# Mutating a nanobody against a Roseburia rhodanese-like protein

The nanobody covers a surface of helices, loops and a short strand on a rhodanese-like domain-containing protein from Roseburia. Methionines and aromatic rings lie there among charged side chains. All structures and binding outcomes here come from computation, and none has been measured.

Target sequence: MMEKEQMYGFEMIHMKDIQDIMKRERCMVVDLRDNESFRKDHFAGAKNFPFFYFEEWKNEIPQNVSLILYCEHGNQSMLAARKLRRRRGKIYTVMGGYRRKEKD

Starting nanobody: EVQLVESGGGLVQTGGSLRLSCTASGSLFSILFMGWYRQVPGTQYELVAGIFLSGKTYYEDSVKGRFTISRDNAKNTLYLQMNSLKPEDTGMYYCAGLRFRSDEFSWGQGTQVTVSS

Predicted complex (target, then binder):
């Protein structure tokens, strides 16, 4: 399990898993979407670090906490996770990005 | 560089099934993650299902239990078996892959899935 996660640089989760991770680990939830999308709706407590500005903010992220990254579609969070893979904390990405409204 | 070619889309009635295929070509390094995205007209892409090189799978909640993603490593082909199709599954379906070394997504050109009532 740990070896496979180290090879990927991240673990993919669902939006509903975030609360459980927060209970067991010290986490920072990062919303990679643009500010307009963030202001309309976001995961409670998330910090907005738009992916477009990744190179400007990448060194502002705490080193020894787990990161939970989400974006609009899930692909940018995986890219960000790969670029951050050498940090010490675990990195989680949200499958399919932010889901503002859920059905059933 | 990896090129991805989708096939298997089409028109199907509600309750029907389709099997999408995505064949990778060109020079292949390990593709860590492959997935199917769909785009409903007027919306952004949505990740429907994904599979890691390890075989671990992920599904969007609305398709779980109805869709099955699989990968044939010998053929470098990704499949999406879509059962119990609904009109809301209509969209353009794209195969995408995260390349291990370049940190870049490769995308196919898409295959249309249309589910009629």
């Amino acid at each position: 399990m740990m070896e496979k996660e180290q090879m990927y640089g991240f673990e993919m989760i669902h939006m509903k898993d975030i609360q459980d991770i927060m209970k067991r680990e010290r986490c920072m939830v990062v919303d990679l979407r643009d500010n307009e999308s963030f202001r309309k709706d976001h995961f409670a407590g998330a910090k907005n670090f738009p992916f477009f500005y990744f190179e400007e903010w990448k060194n502002e992220i705490p080193q020894n906490v787990s990161l939970i990254l989400y974006c609009e579609h899930g692909n940018q969070s995986m890219l960000a996770a790969r670029k951050l893979r050498r940090r010490r904390g675990k990195i989680y990405t949200v499958m399919g990005g932010y889901r503002r409204k859920e059905k059933d | 560089e990896v090129q991805l070619v989708e096939s298997g889309g089409g028109l199907v009635q509600t309750g029907g099934s389709l099997r999408l295929s995505c064949t990778a070509s060109g020079s292949l390094f390990s593709i860590l993650f492959m997935g199917w995205y769909r785009q409903v007209p007027g919306t952004q892409y949505e990740l429907v299902a994904g599979i890691f090189l390890s075989g671990k799978t992920y599904y969007e909640d609305s398709v779980k239990g109805r869709f099955t993603i699989s990968r044939d490593n010998a053929k470098n082909t990704l499949y999406l078996q879509m059962n119990s199709l609904k009109p809301e599954d209509t969209g353009m379906y794209y195969c995408a892959g995260l390349r291990f070394r370049s940190d870049e997504f490769s995308w196919g050109q898409g295959t249309q899935v249309t589910v009629s009532s």

Numbering is sequential along each chain, with no antibody scheme. Mutations are always in the nanobody, and target residues are marked as such.

At the start, CDR1 and CDR2 meet target Y8, F10 and M12, CDR3 lies along the target helix carrying N75, M78, L79 and R82, and the framework reaches target H73, M95 and R99. Each mutant is built on and compared with the working design, the best so far, which is initially the starting nanobody.

## 1. L53->W

L53->W in CDR2 leaves predicted affinity about the same. Leucine only grazes target Y8, while the larger tryptophan rests against target K4. CDR3 gains backbone hydrogen bonds to target R82, but S54 loses a hydrogen bond to target Y8 and D103 its salt bridge to target R85. These changes may cancel, and L53 stays.

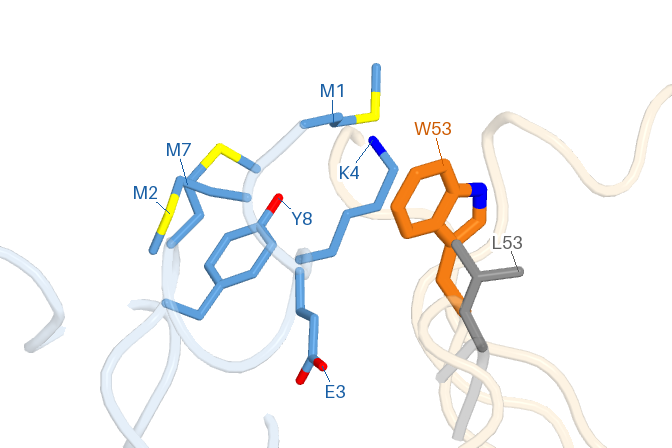
L53->W near target K4 and Y8, with the old side chain in gray, the new one in orange and target residues in blue. Here and below, any dashes link polar atoms that lie close in one sampled model; the text counts only contacts that most of the models share.

## 2. F33->N, F52->I, D103->Y, F105->Y

Together, F33->N, F52->I, D103->Y and F105->Y underperform in silico and are dropped. In the working design, F33 covers target M12 and M78, F52 meets target Y8 and F10, D103 pairs with target R82 and R85, and F105 lies on target N75, M78 and L79. The mutant has no reliable pose, and with all three CDRs altered, no single mutation can be blamed.

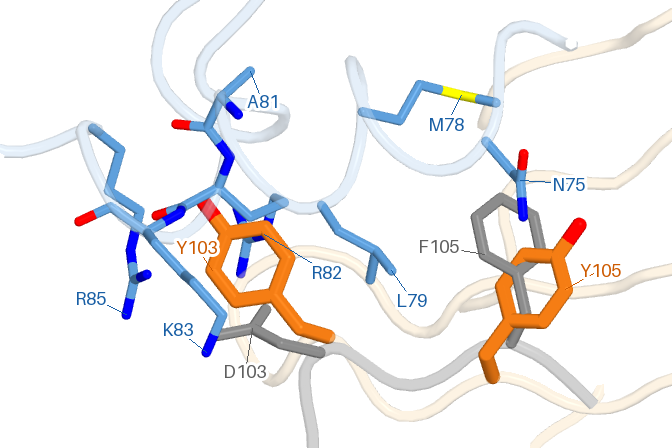
F105->Y and D103->Y overlaid on the earlier pose, near target M78, L79, R82 and R85.

## 3. F52->G

F52->G in CDR2 is predicted to be harmless, though no improvement. The ring's packing on target Y8 and F10 disappears and the nanobody shifts. L32 now reaches target F10 and F33 reaches target M95, while framework E46 and L47 lose contacts. Neighbors seem able to compensate for the missing ring. The working design keeps F52.

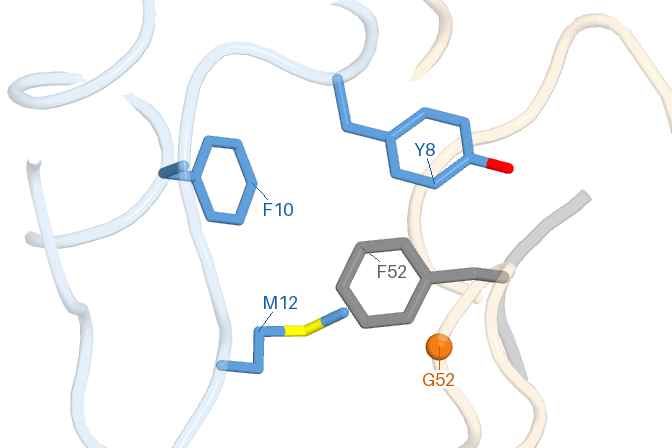
F52->G beside target Y8, F10 and M12.

## 4. F100->M

F100->M in CDR3 scores above the working design and is carried forward. Both residues hydrogen-bond to target R82 through the backbone, and framework E46 loses its salt bridge to target R99, so the contacts do not explain the gain. Flexible methionine may simply fit more easily than a rigid ring.

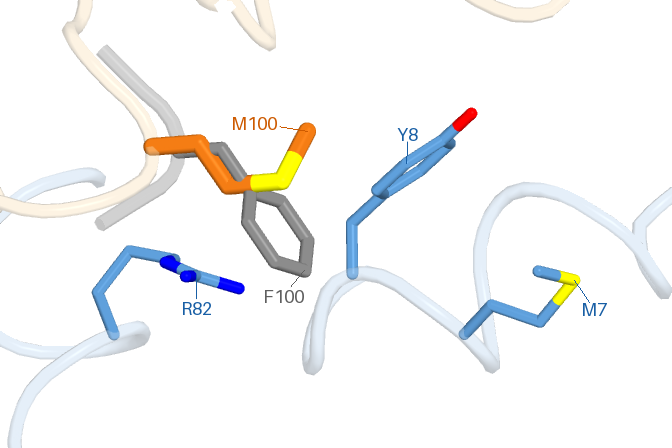
F100->M near target M7, Y8 and R82.

## 5. L53->G, S54->Y, K56->R, M100->F

With L53->G, S54->Y, K56->R and M100->F, predicted affinity decreases. Y54 keeps serine's contacts with target K4 and Y8 and adds packing on the latter. G53 and R56 make only glancing contact, as their predecessors do, and F100 retains the backbone bond to target R82. Undoing mutant 4 may account for some of the loss. None of the set is kept.

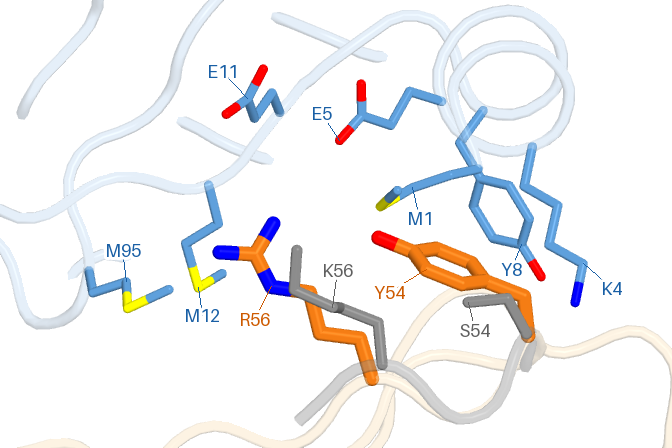
S54->Y and K56->R near target K4, E5, Y8, E11 and M12.

## 6. F52->Y

F52->Y is expected to hurt badly and is discarded. Phenylalanine sits among target Y8, F10 and M12, whereas the tyrosine mutant cannot be placed with confidence. Since glycine is tolerated here, the likely trouble is the added hydroxyl, which needs room and a polar partner in a largely nonpolar spot.

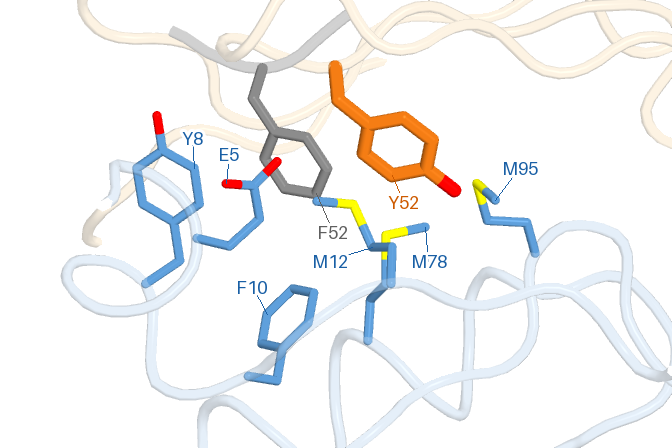
F52->Y among target Y8, F10, M12 and M78.

## 7. D103->Y

D103->Y in CDR3 scores far below the working design, so aspartate stays. It lies against target R82 and forms salt bridges with that arginine and target R85. Neutral, bulky tyrosine cannot pair with their charges, which may be why no dependable pose emerges. This mutation could also have contributed to the loss in mutant 2.

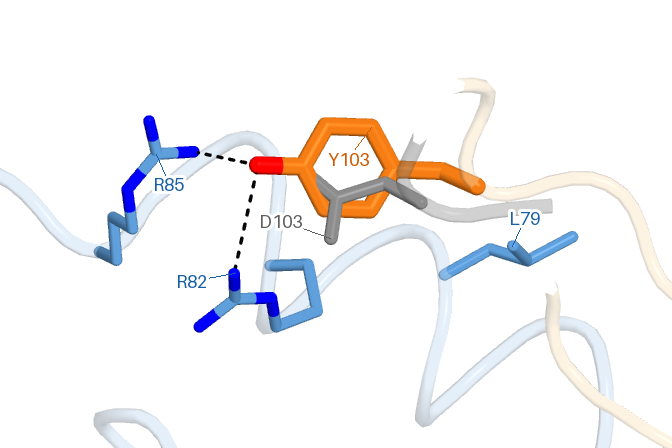
D103->Y beside target L79, R82 and R85.

## 8. F29->S, S54->G, K56->R, M100->F

The combination of F29->S, S54->G, K56->R and M100->F underperforms in silico and is set aside. Neither S29 in CDR1 nor R56 has a steady target partner. G54 keeps the backbone bond to target Y8 but gives up packing on target K4. F100 only brushes target R82, and F105 slips off target L79. The looser contact may matter, but no mutation is isolated.

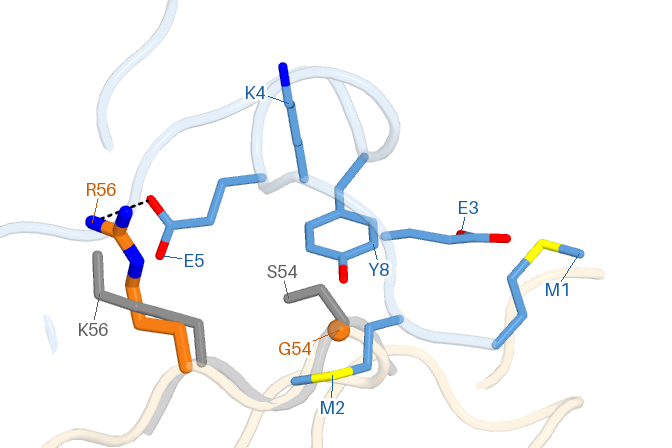
K56->R and S54->G near target K4, E5 and Y8.

## 9. D103->Q

Predicted affinity falls sharply with D103->Q, which is not kept. Glutamine can hydrogen-bond, but it is longer than aspartate and lacks the charge that pairs with target R82 and R85. The mutant has no trustworthy pose, suggesting that polarity alone is not enough here.

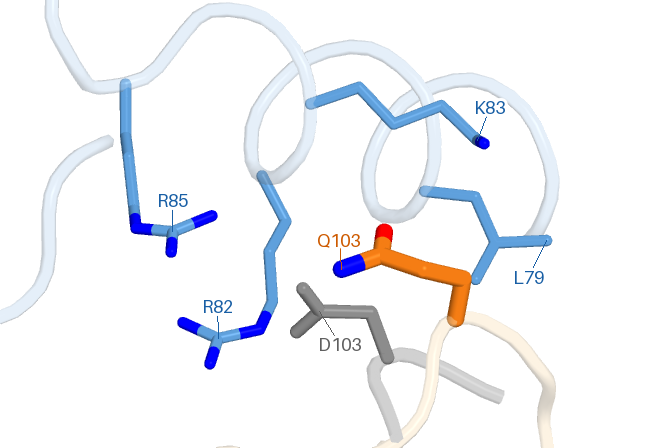
D103->Q beside target R82, K83 and R85.

## 10. F105->S

F105->S in CDR3 is predicted to be very harmful, and F105 remains. Its ring spreads over target N75, M78 and L79 on the helix face. Small, polar serine would leave that mostly hydrophobic patch uncovered, and the complex is no longer modelled with confidence.

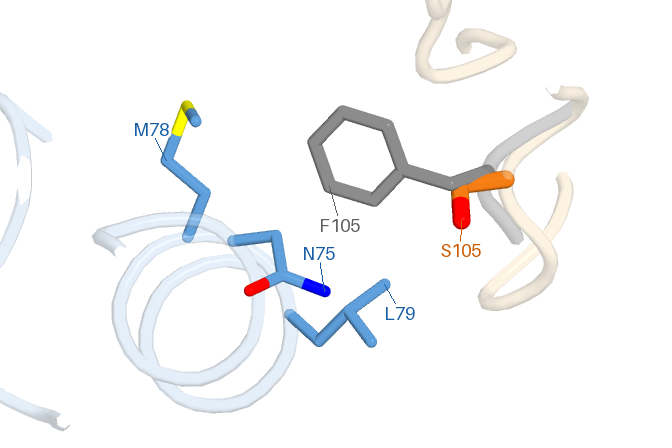
F105->S overlaid on the earlier pose, facing target N75, M78 and L79.

## 11. F105->V

F105->V scores far below the working design and is dropped. Valine is hydrophobic, yet it gives no reliable pose either. It is probably too short to span target N75, M78 and L79 as phenylalanine does.

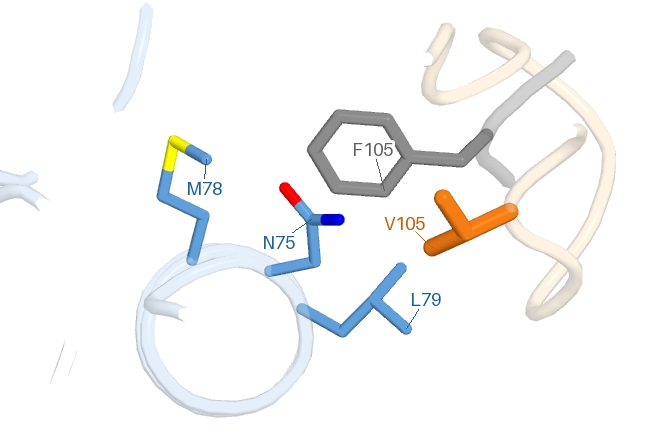
F105->V facing target N75, M78 and L79.

## 12. Y58->N

Y58->N in CDR2 outperforms the working design in silico and joins it. Asparagine still packs on target M12 and M95, though tyrosine's hydrogen bond to the target M12 backbone is gone. Y59 gains a backbone hydrogen bond to target H14 and E46 regains target R99, while S54 loses its backbone bond to target Y8. The smaller side chain may let this edge settle more favorably.

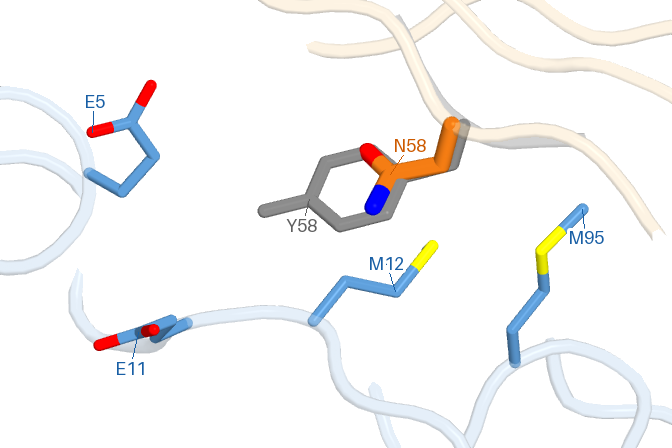
Y58->N near target E11, M12 and M95.

## 13. F105->I

F105->I is expected to hurt severely and is not adopted. Isoleucine offers more hydrocarbon than valine, but no convincing pose replaces the ring's packing on target N75, M78 and L79. Alongside serine and valine, this suggests that the patch wants a broad, flat side chain.

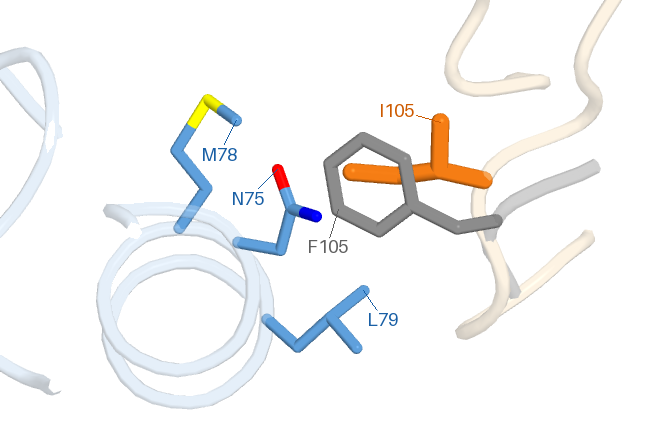
F105->I against target N75, M78 and L79.

## 14. D103->W

With D103->W, predicted affinity decreases steeply, and the working design is unchanged. Tryptophan can in principle stack on arginine, but the salt bridges to target R82 and R85 give way to an uncertain pose. Every replacement tried here removes the negative charge and adds bulk, so either could contribute.

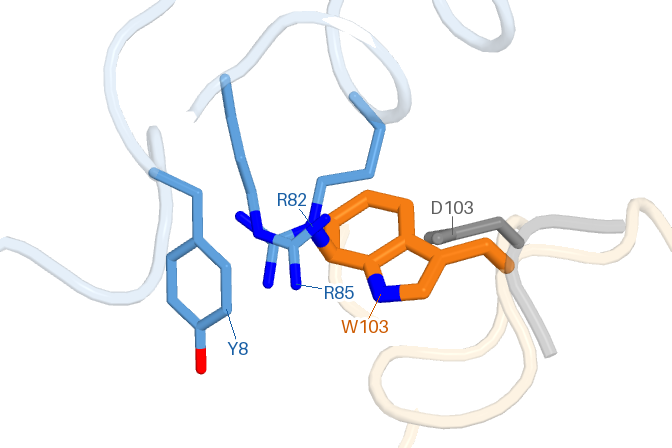
D103->W near target Y8, R82 and R85.

## 15. L28->M, F52->M, K56->R, T57->A

L28->M, F52->M, K56->R and T57->A together are predicted to be helpful, and all are carried forward. Positions 28 and 57 have no steady target contact before or after. M52 stays on target F10 and trades target M12 for target E5. R56 forms a salt bridge with target E11, which lysine only skims.

L32 and L98 also gain packing on target F10, and M100 on target Y8, while E46, L47 and Y59 lose contacts. The new salt bridge and packing plausibly help, but the credit belongs to the set. R56 also appears in mutants 5 and 8, where it forms no such bridge.

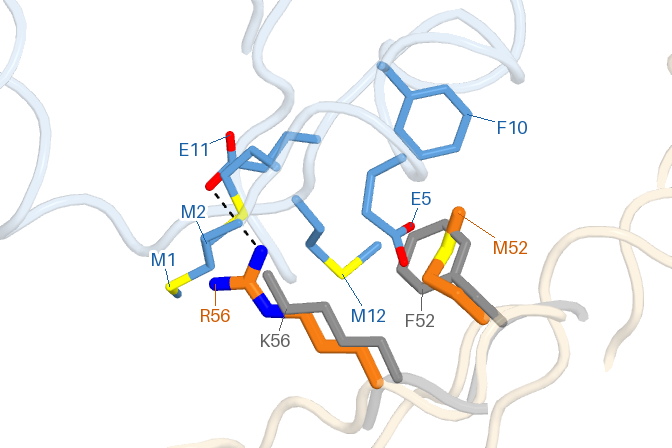
K56->R and F52->M near target E5, F10, E11 and M12.

## 16. L98->D

L98->D in CDR3 heavily underperforms in silico and is discarded. Leucine rests on target F10, while the aspartate mutant has no dependable pose. Burying a charge beside that ring is probably costly, even with target R82 nearby.

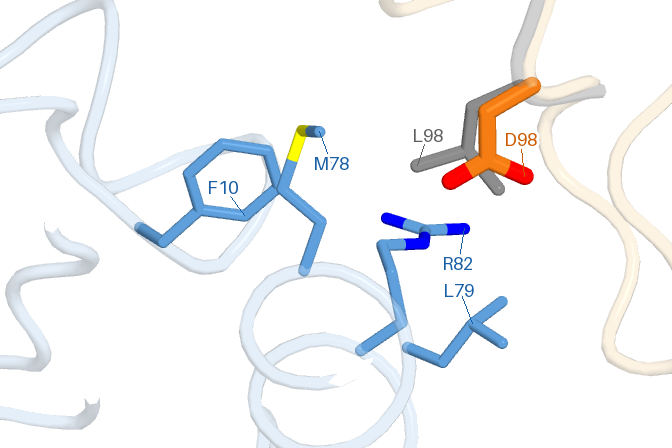
L98->D overlaid on the earlier pose, near target F10, M78, L79 and R82.

## 17. S54->T

Predicted affinity increases with S54->T in CDR2, and it enters the working design. Serine by now hydrogen-bonds to target E5. Threonine keeps that bond and also packs on target K4, E5 and Y8. Its extra methyl group appears to fill space against the helix without sacrificing the hydroxyl.

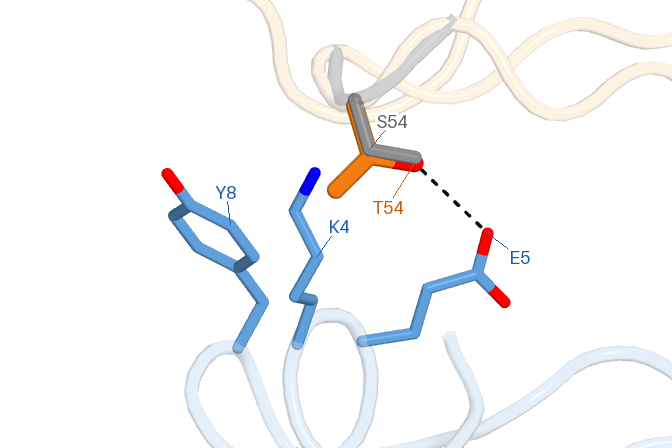
S54->T beside target K4, E5 and Y8.

## 18. R56->Y

R56->Y scores below the working design, so R56 stays. Arginine lies along target E5 and forms salt bridges with it and target E11, whereas tyrosine makes only slight contact with target E5 and M12. Losing the positive charge between these glutamates is the likely cost.

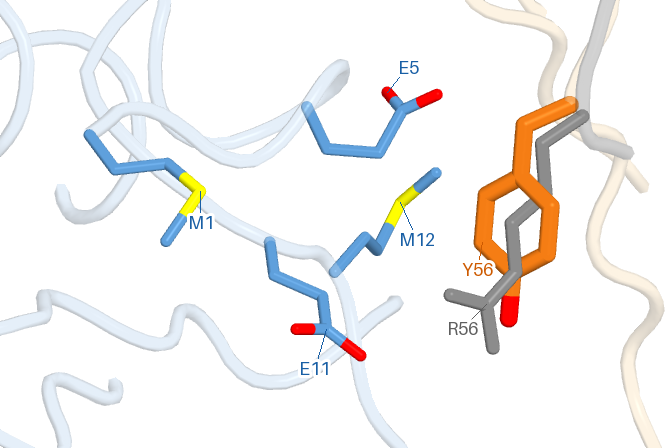
R56->Y near target E5, E11 and M12.

## 19. L98->Y

L98->Y is predicted to be strongly harmful and is not kept. Tyrosine leaves target F10 to pack on target M78, L79 and R82. Meanwhile L32 loses packing on target R82, T54 on target E5 and N58 on target M12. The larger ring seems to win its own contacts by unsettling the rest of the interface.

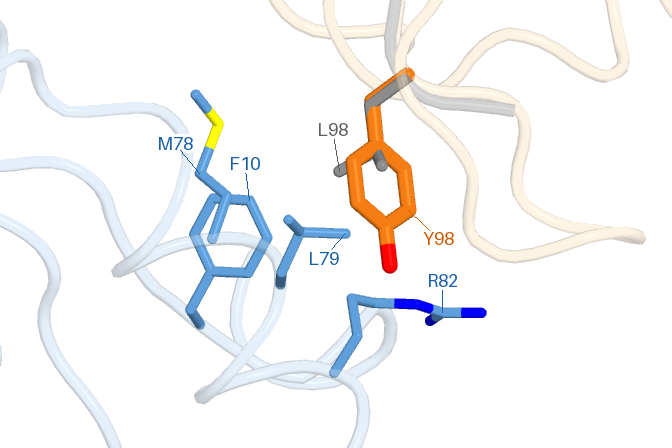
L98->Y among target F10, M78, L79 and R82.

## The final design and what the target wants

The best design overall is mutant 17, which carries L28->M, F52->M, S54->T, K56->R, T57->A, Y58->N and F100->M. It scores far above the starting nanobody in silico, and its interface is modelled with confidence.

Final nanobody: EVQLVESGGGLVQTGGSLRLSCTASGSMFSILFMGWYRQVPGTQYELVAGIMLTGRANYEDSVKGRFTISRDNAKNTLYLQMNSLKPEDTGMYYCAGLRMRSDEFSWGQGTQVTVSS

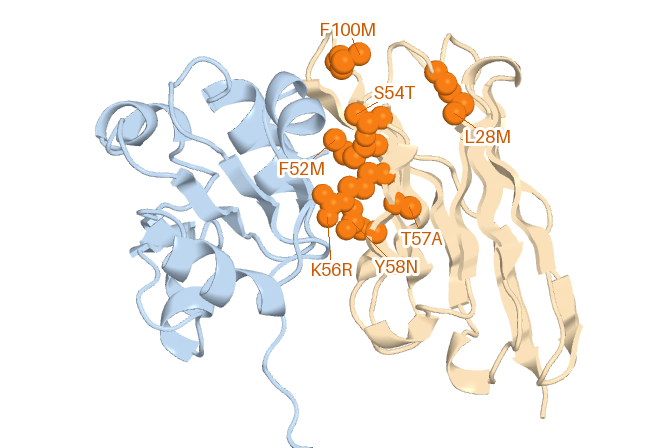
The whole final complex, with the target in pale blue, the nanobody in pale orange and side chains that differ from the start as orange spheres.

In CDR3, the predictions favor phenylalanine at 105 over target N75, M78 and L79, aspartate at 103 against target R82 and R85, and a medium-sized aliphatic residue such as leucine at 98 on target F10. Methionine is preferred to phenylalanine at 100.

In CDR2, they favor threonine at 54 against target K4, E5 and Y8, arginine at 56 where it can reach target E5 and E11, and compact asparagine at 58 over target M12 and M95. Position 52 accepts phenylalanine, glycine or, alongside other mutations, methionine. L32 and F33 in CDR1 and framework Q44, Y45 and L47 complete the modelled interface, though none is tested alone.

The predictions argue against smaller, nonaromatic residues at 105, larger neutral ones at 103, aspartate or tyrosine at 98, and tyrosine at 52 or 56.